# Side-chain replacements in a minibinder against ribosomal-protein-alanine N-acetyltransferase

The target was ribosomal-protein-alanine N-acetyltransferase from Hyphomicrobiales: MSPLFASRPPVCRPLSVADADAAAAIHAEGFARGWPAGDLESLILDASVVADGCFSAGWLGGLVGFALSRAAGDEAEILSICVRRSEQGRGVGAALLGRHLARVGQRGARQLFLEVEEGNAAAIALYRRFGFQDVGRRKSYYHKPGGGVLDALVMRRPLG

The starting design was a 66-residue minibinder: DDLEFFFDVTEEEDAKLYLGIIKGFMGFYRAILDQDPEGNKEAEMAHVILRKMKDAVEKSYEESQQ

This is the structural model for those sequences.
């Protein structure tokens, strides 16, 4: 939709400890076991963690997505990347990931790994668009509500 | 350093008062942090401490109701 009268693009910036409650709420939308706000706060404070968030541009705007990665030497791993369910399909994930990759690369990491459920076609498509490639598969017996077992794809992207 | 806060909150009115005050200060520091998420260590620490106080008040009141 037209950006001038419908909505503005999300604004992405580093997370602060004040964002931990909102991040925990978003995390709980996507996972059976959500991370408590205190754990998010600890990760945001952790010097090895790159923490980014995207915020809706509206006056009542709040956090609509976040990404956390741990960087160790020249490797980094995505710990979590989440977009508020009501904001999915609106380019938030792309905006978030583009800025997050730049920030992780600035830490000196030369590659970034992630795991993604094989059934998450939208996330996989996004990651491939941003240069991630399949490098492995973990046999995983995750039992979803309603049945089913899913493997995890391991994906990797160079950063530099 | 590990900080612990000890509250003895048994009445709902007191819990609401304490939480209202704490959340008000958290909001003040959130406004500072929203403008400069990485650049104000004092606001960062203040917000961390206020969350610990909030959790302690909530826990004290919840335990008093059992």
């Amino acid at each position: 939709m037209s950006p001038l009268f419908a909505s503005r693009p999300p604004v992405c910036r580093p997370l602060s400890v004040a964002d931990a409650d909102a991040a925990a709420a978003i995390h709980a939308e996507g996972f059976a076991r959500g991370w408590p706000a205190g754990d998010l706060e600890s990760l945001i404070l952790d010097a090895s963690v790159v923490a980014d968030g995207c915020f809706s541009a509206g006056w009542l705007g709040g956090l609509v997505g976040f990404a956390l990665s741990r960087a160790a030497g020249d490797e980094a791993e995505i710990l979590s990347i989440c977009v508020r369910r009501s904001e999915q399909g609106r380019g938030v994930g792309a905006a978030l990931l583009g800025r997050h990759l730049a920030r992780v690369g600035q830490r000196g990491a030369r590659q970034l790994f992630l795991e993604v459920e094989e059934g998450n076609a939208a996330a996989i498509a996004l990651y491939r668009r941003f240069g991630f490639q399949d490098v492995g598969r973990r046999k995983s017996y995750y039992h979803k509500p309603g049945g089913g077992v899913l493997d995890a794809l391991v994906m990797r992207r160079p950063l530099g | 350093d590990d900080l612990e806060f000890f509250f003895d909150v048994t009445e709902e009115e007191d819990a609401k008062l304490y939480l209202g005050i704490i959340k008000g200060f958290m909001g003040f520091y959130r406004a500072i942090l929203d403008q400069d998420p990485e650049g104000n260590k004092e606001a960062e620490m203040a917000h961390v401490i206020l969350r610990k106080m909030k959790d302690a008040v909530e826990k004290s009141y919840e335990e008093s109701q059992q």

The site centred on the target stretch from Arg13 to Asp21, which ran from a strand through a loop into a helix. Target Pro14, Val17, Ala18 and Leu45 offered nonpolar surface, among acidic Asp19, Asp21 and Glu41 and basic Arg13 and Arg103.

The binder met it with Arg30, Leu33 and Asp34 on helix 1, Pro37 and Glu38 in the connecting loop, and Glu44, His47, Val48 and Arg51 on helix 2. All structures and outcomes here were computed, and none was checked by experiment.

## K54R

Predicted binding under K54R was greatly improved over the start. Binder Lys54, on helix 2, had made no lasting contact, whereas Arg54 formed a salt bridge with target Asp21. Binder Arg51 gave up its own bridge to Asp21 and kept the one to target Glu41. Arginine's longer reach probably let each acid have its own partner. This mutant became the current lead.

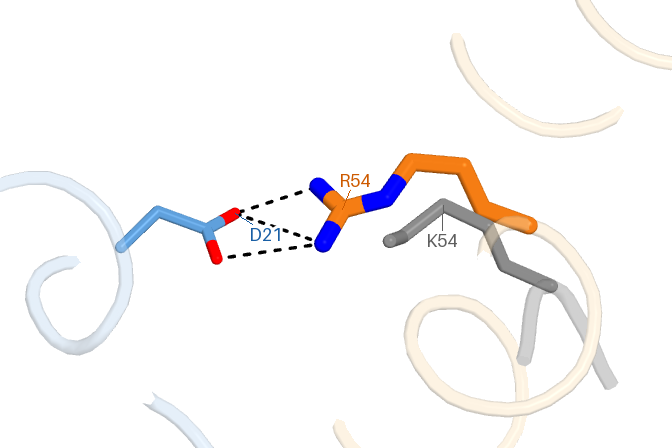
K54R beside target Asp21, with the old side chain in gray, the new one in orange and the target in blue. In every panel, a dashed line is a polar contact in that particular model; the text follows the consensus of the predictions, so the two can differ.

## R51N

Binding after R51N was predicted to be much weaker than the current lead's. Binder Arg51 had paired with target Glu41, and the mutant could not be placed reliably on the target. Short, neutral asparagine presumably could not stand in for that salt bridge.

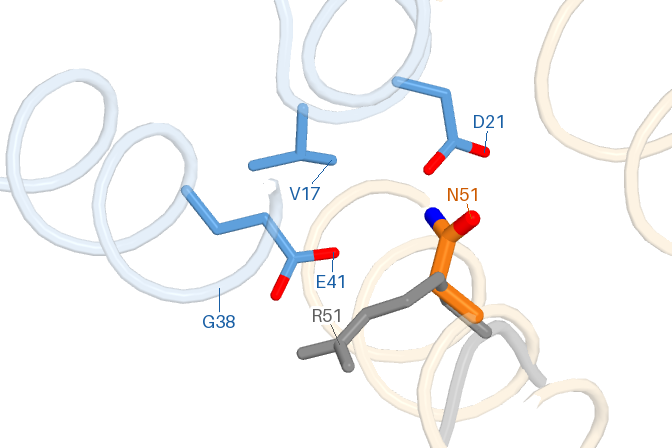
R51N overlaid on the lead's pose, with target Val17, Asp21, Gly38 and Glu41.

## R30K

R30K left the binder about as potent as the current lead in the prediction. Binder Lys30 still rested against target Ala18 and sat near the like charge of target Arg13, but lost arginine's salt bridge to target Asp19 and its hydrogen bond to the Ala18 backbone. Those polar contacts therefore seemed dispensable. The lead kept Arg30.

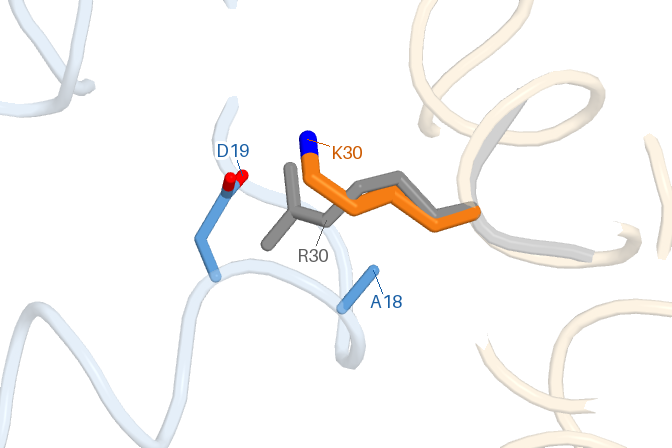
R30K next to target Ala18 and Asp19.

## Q35E

Modelled binding under Q35E was essentially preserved. Neither glutamine nor glutamate at this helix 1 position engaged the target consistently, which probably explained why the added charge mattered so little. The replacement was not kept.

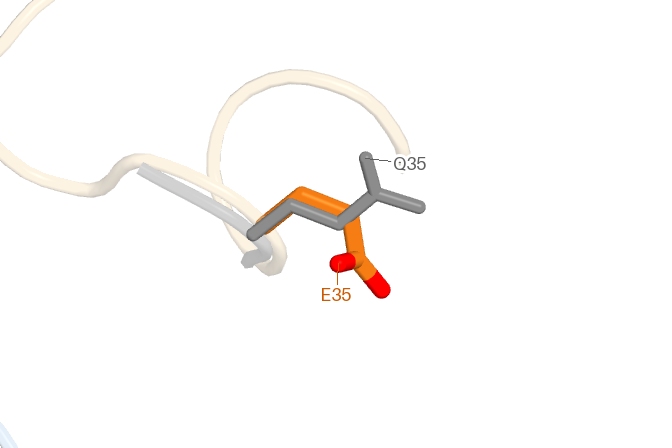
Q35E, with no target residue near enough to draw.

## R54Q

Computed binding after R54Q was far weaker. Binder Arg54 had bridged to target Asp21, and with glutamine no dependable complex emerged. An amide can donate hydrogen bonds, but it apparently could not replace arginine's combination of charge and reach.

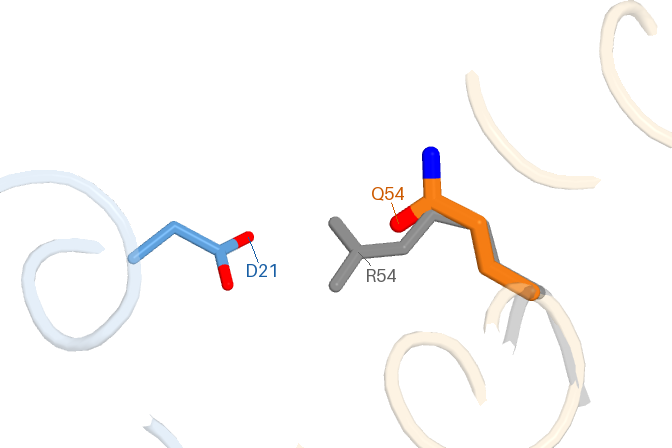
R54Q superimposed on the lead's pose, beside target Asp21.

## H47M

H47M was predicted to make the binder far less potent than the current lead. Binder His47 had lain against target Val17 and Ala18, while the mutant's placement was uncertain. This patch may have suited a flat ring better than a flexible chain, even a hydrophobic one.

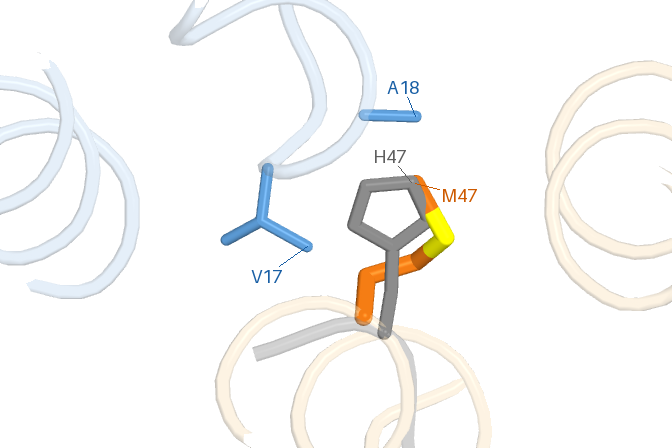
H47M in the lead's pose, with target Val17 and Ala18.

## R30V/V48K

Predicted binding under R30V/V48K was severely impaired. Binder Arg30 had contacted target Ala18 and Asp19, and binder Val48 had touched target Val17 and Glu41. The mutant had no trustworthy bound arrangement. Removing a long cation from helix 1 or adding a charge beside Val17 could each have hurt, and the effects could not be separated.

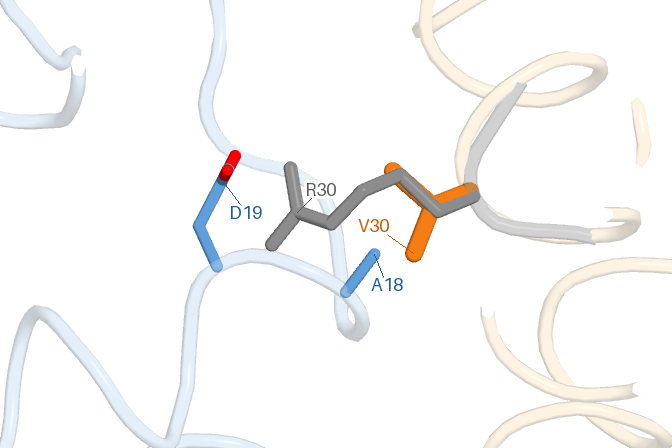
R30V overlaid on the lead's pose, near target Ala18 and Asp19.

## R30L/E44Y

Binding after R30L/E44Y was expected to be much weaker, and the binder's position was unresolved. Leucine removed the charge at binder position 30, while tyrosine added bulk where binder Glu44 had met target Val17 and Leu45. Either replacement might have been responsible.

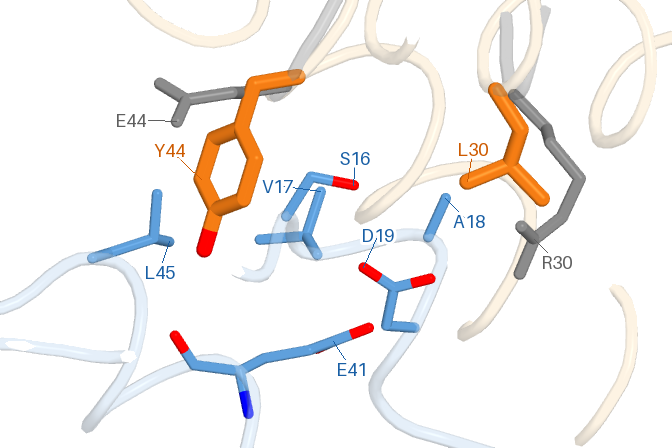
R30L/E44Y in the lead's pose, with target Ser16, Val17, Ala18, Asp19, Glu41 and Leu45.

## R30Y

R30Y rendered the modelled binder far less potent than the current lead, with no convincing docked structure. Since lysine had been tolerated, binder position 30 seemed to prefer a flexible, positive side chain near target Ala18 and Asp19 over a broad, neutral ring.

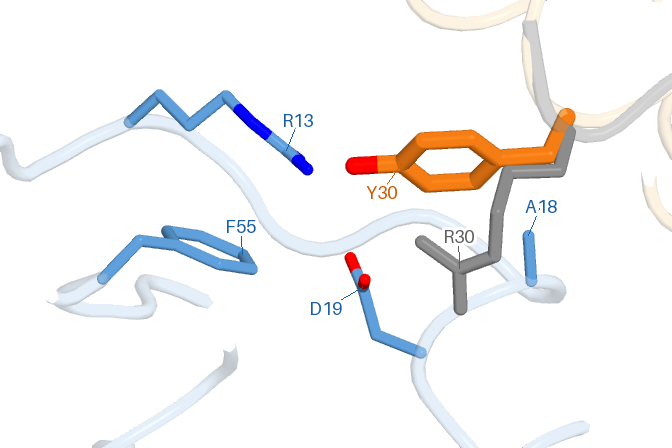
R30Y superimposed on the lead's pose, with target Arg13, Ala18, Asp19 and Phe55.

## R30K/H47M

Computed binding under R30K/H47M was strongly impaired. Both original binder residues had touched target Ala18, and the mutant's contacts could not be assigned. R30K alone had been neutral and H47M alone very damaging, so methionine was the likely cause.

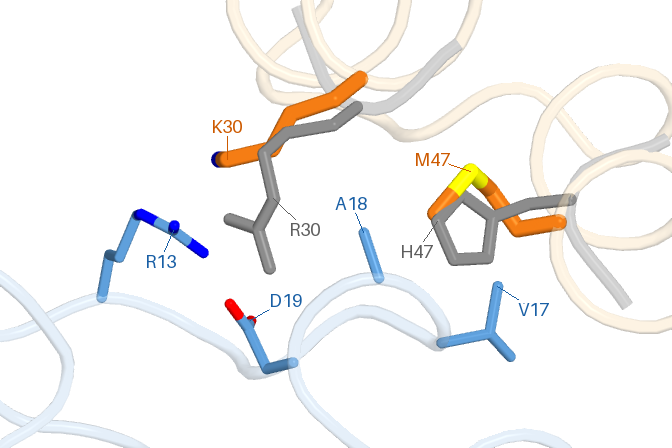
R30K/H47M in the lead's pose, with target Arg13, Val17, Ala18 and Asp19.

## H47F/R54N

Binding after H47F/R54N was predicted to be far weaker. Binder Phe47 kept histidine's packing against target Val17 and Ala18. Binder Asn54, however, lost the bridge to target Asp21, which paired with binder Arg51 again. Together with R54Q, this pointed toward the loss of Arg54, although phenylalanine could have contributed.

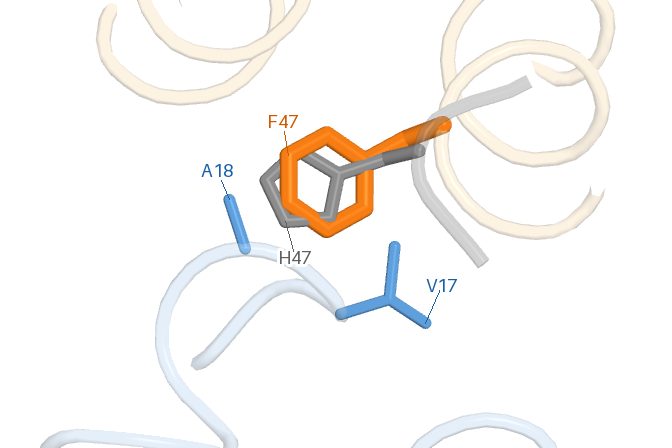
H47F against target Val17 and Ala18.

## E44V/V48K

E44V/V48K left the binder much less potent than the current lead in the prediction. Binder Val44 kept contact with target Val17 but lost target Leu45. Binder Lys48 lost Val17 and lay against target Glu41 and Leu45, while binder Pro37 gained contact with target Ser16. Lysine formed no salt bridge to offset the lost valine packing, a plausible cost, though V48K was never tested alone.

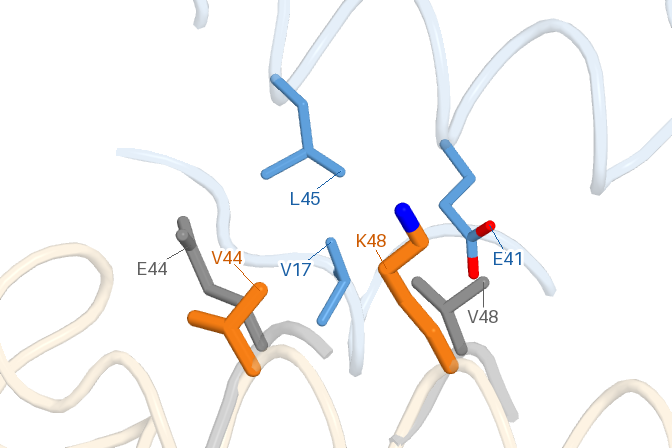
E44V/V48K with target Val17, Glu41 and Leu45.

## L33D

Modelled binding under L33D was heavily impaired, and no reliable binding mode was found. In the current lead, binder Leu33 covered target Ser16 and Ala18. Aspartate probably sacrificed that nonpolar packing while bringing a charge that was costly to remove from water.

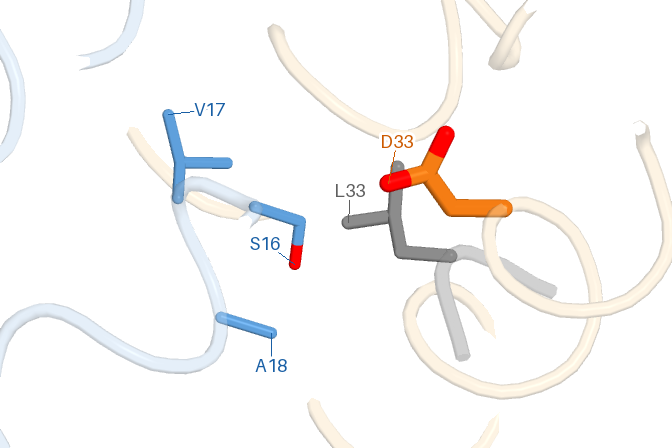
L33D overlaid on the lead's pose, with target Ser16, Val17 and Ala18.

## F6H/R30K

Predicted binding after F6H/R30K was stronger. Binder Lys30 again kept contact with target Ala18 while losing the backbone hydrogen bond and the bridge to target Asp19. Binder position 6, in a loop, had no persistent target contact before or after. Because R30K alone had been neutral, the gain seemed to need His6, but the contacts did not explain it. This mutant, which retained K54R, became the current lead.

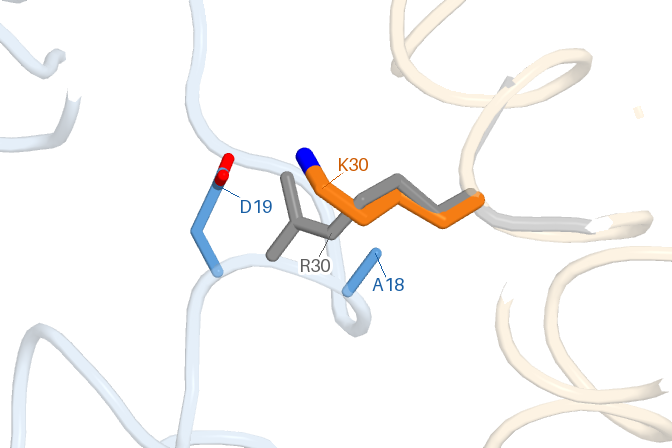
R30K beside target Ala18 and Asp19.

## H47Y

H47Y was predicted to leave the binder about as potent as the current lead. Binder Tyr47 sat on target Val17 and Ala18 as histidine had, consistent with a preference for a ring. Elsewhere, binder Pro37 gained contact with target Arg13, and binder Leu33 lost target Ala18. His47 stayed in the lead.

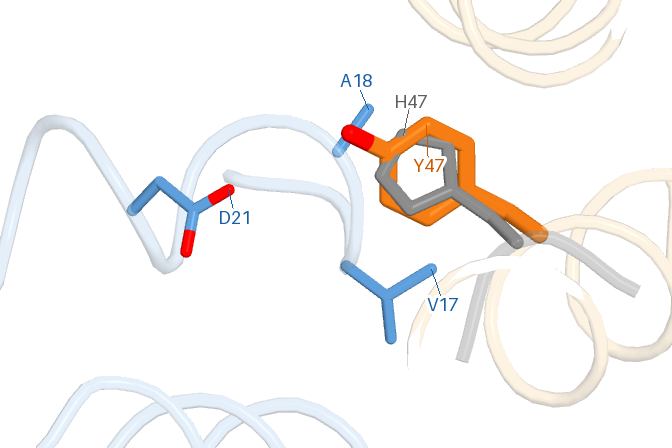
H47Y with target Val17, Ala18 and Asp21.

## L33I

Computed binding under L33I was impaired. Binder Ile33 retained target Ala18 but lost target Ser16. Binder Pro37 and Glu38 also lost their packing against target Pro14, and binder Asp34 was no longer near the like charge of target Asp19. Branching closer to the backbone may have shifted how helix 1 and the loop were seated.

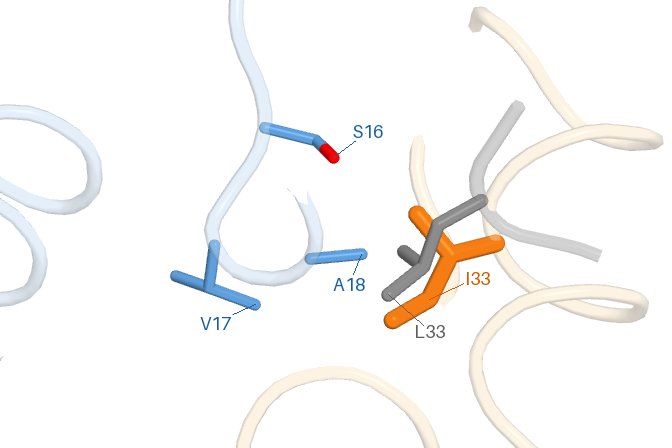
L33I with target Ser16, Val17 and Ala18.

## E44A

Binding after E44A was predicted to be stronger. Binder Glu44 had pressed against target Val17 and Leu45, which Ala44 only grazed. Removing a carboxylate from a nonpolar patch probably gained more than the reduced packing cost. E44A was carried into the current lead.

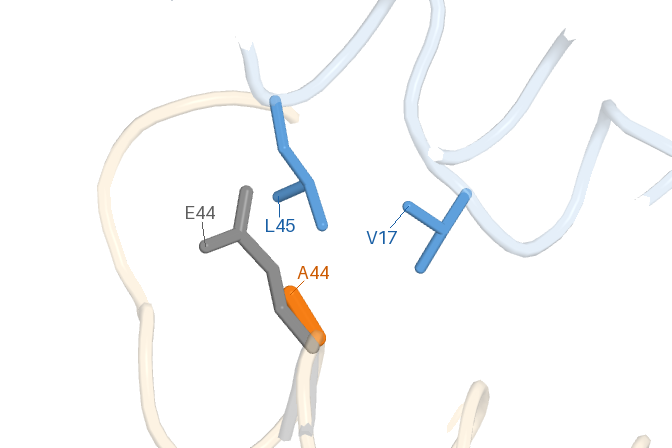
E44A near target Val17 and Leu45.

## D34T/H47F

D34T/H47F rendered the modelled binder less potent than the current lead. Binder Asp34 had formed a salt bridge with target Arg13, which Thr34 scarcely reached. Binder Phe47 kept contact with target Val17 and Ala18, but binder Leu33 lost Ala18, and binder Lys30 was no longer close to Arg13. The missing bridge was a plausible cause, though neither replacement was tested alone. The lead was unchanged.

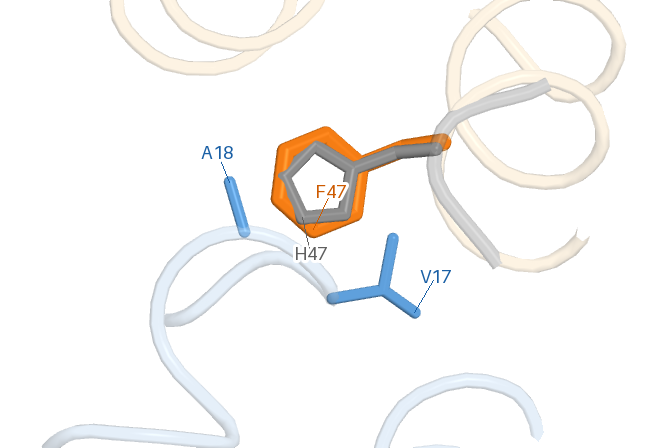
H47F beside target Val17 and Ala18.

## What the target favored

The best design overall was F6H/R30K/E44A/K54R, with a confidently modelled interface and far better predicted binding than the start.

Its sequence was: DDLEFHFDVTEEEDAKLYLGIIKGFMGFYKAILDQDPEGNKEAAMAHVILRKMRDAVEKSYEESQQ

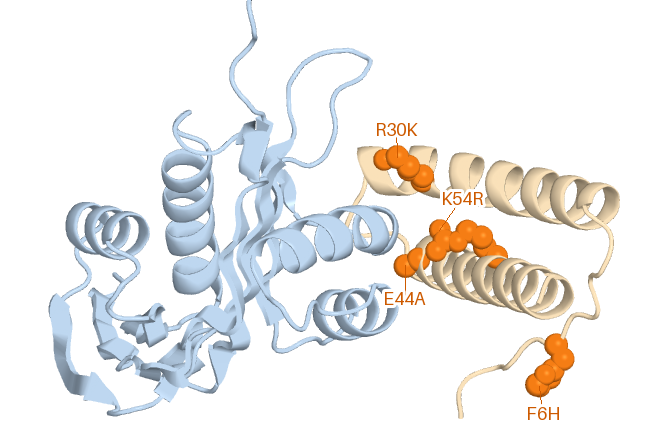
The whole final complex, with the target in pale blue, the binder in pale orange and the side chains changed by F6H/R30K/E44A/K54R as orange spheres.

On binder helix 2, the predictions favored arginines at 51 and 54, paired with target Glu41 and Asp21 respectively. Around target Val17 and Ala18, they favored a histidine or tyrosine ring at binder position 47 and alanine over glutamate at 44. Binder Val48 looked worth keeping, though that evidence came only from double mutants.

On binder helix 1, they favored lysine or arginine at 30, leucine at 33 and probably aspartate at 34, opposite target Arg13. Binder Pro37 and Glu38 met target Pro14, with Glu38 also bridging to target Arg103, but neither was varied. Binder His6 appeared to help without any lasting contact.

The predictions argued against shorter neutral amides at binder positions 51 and 54, methionine at 47, tyrosine at 30, and aspartate or isoleucine at 33. Less certainly, they also disfavored lysine at 48 and valine or leucine at 30.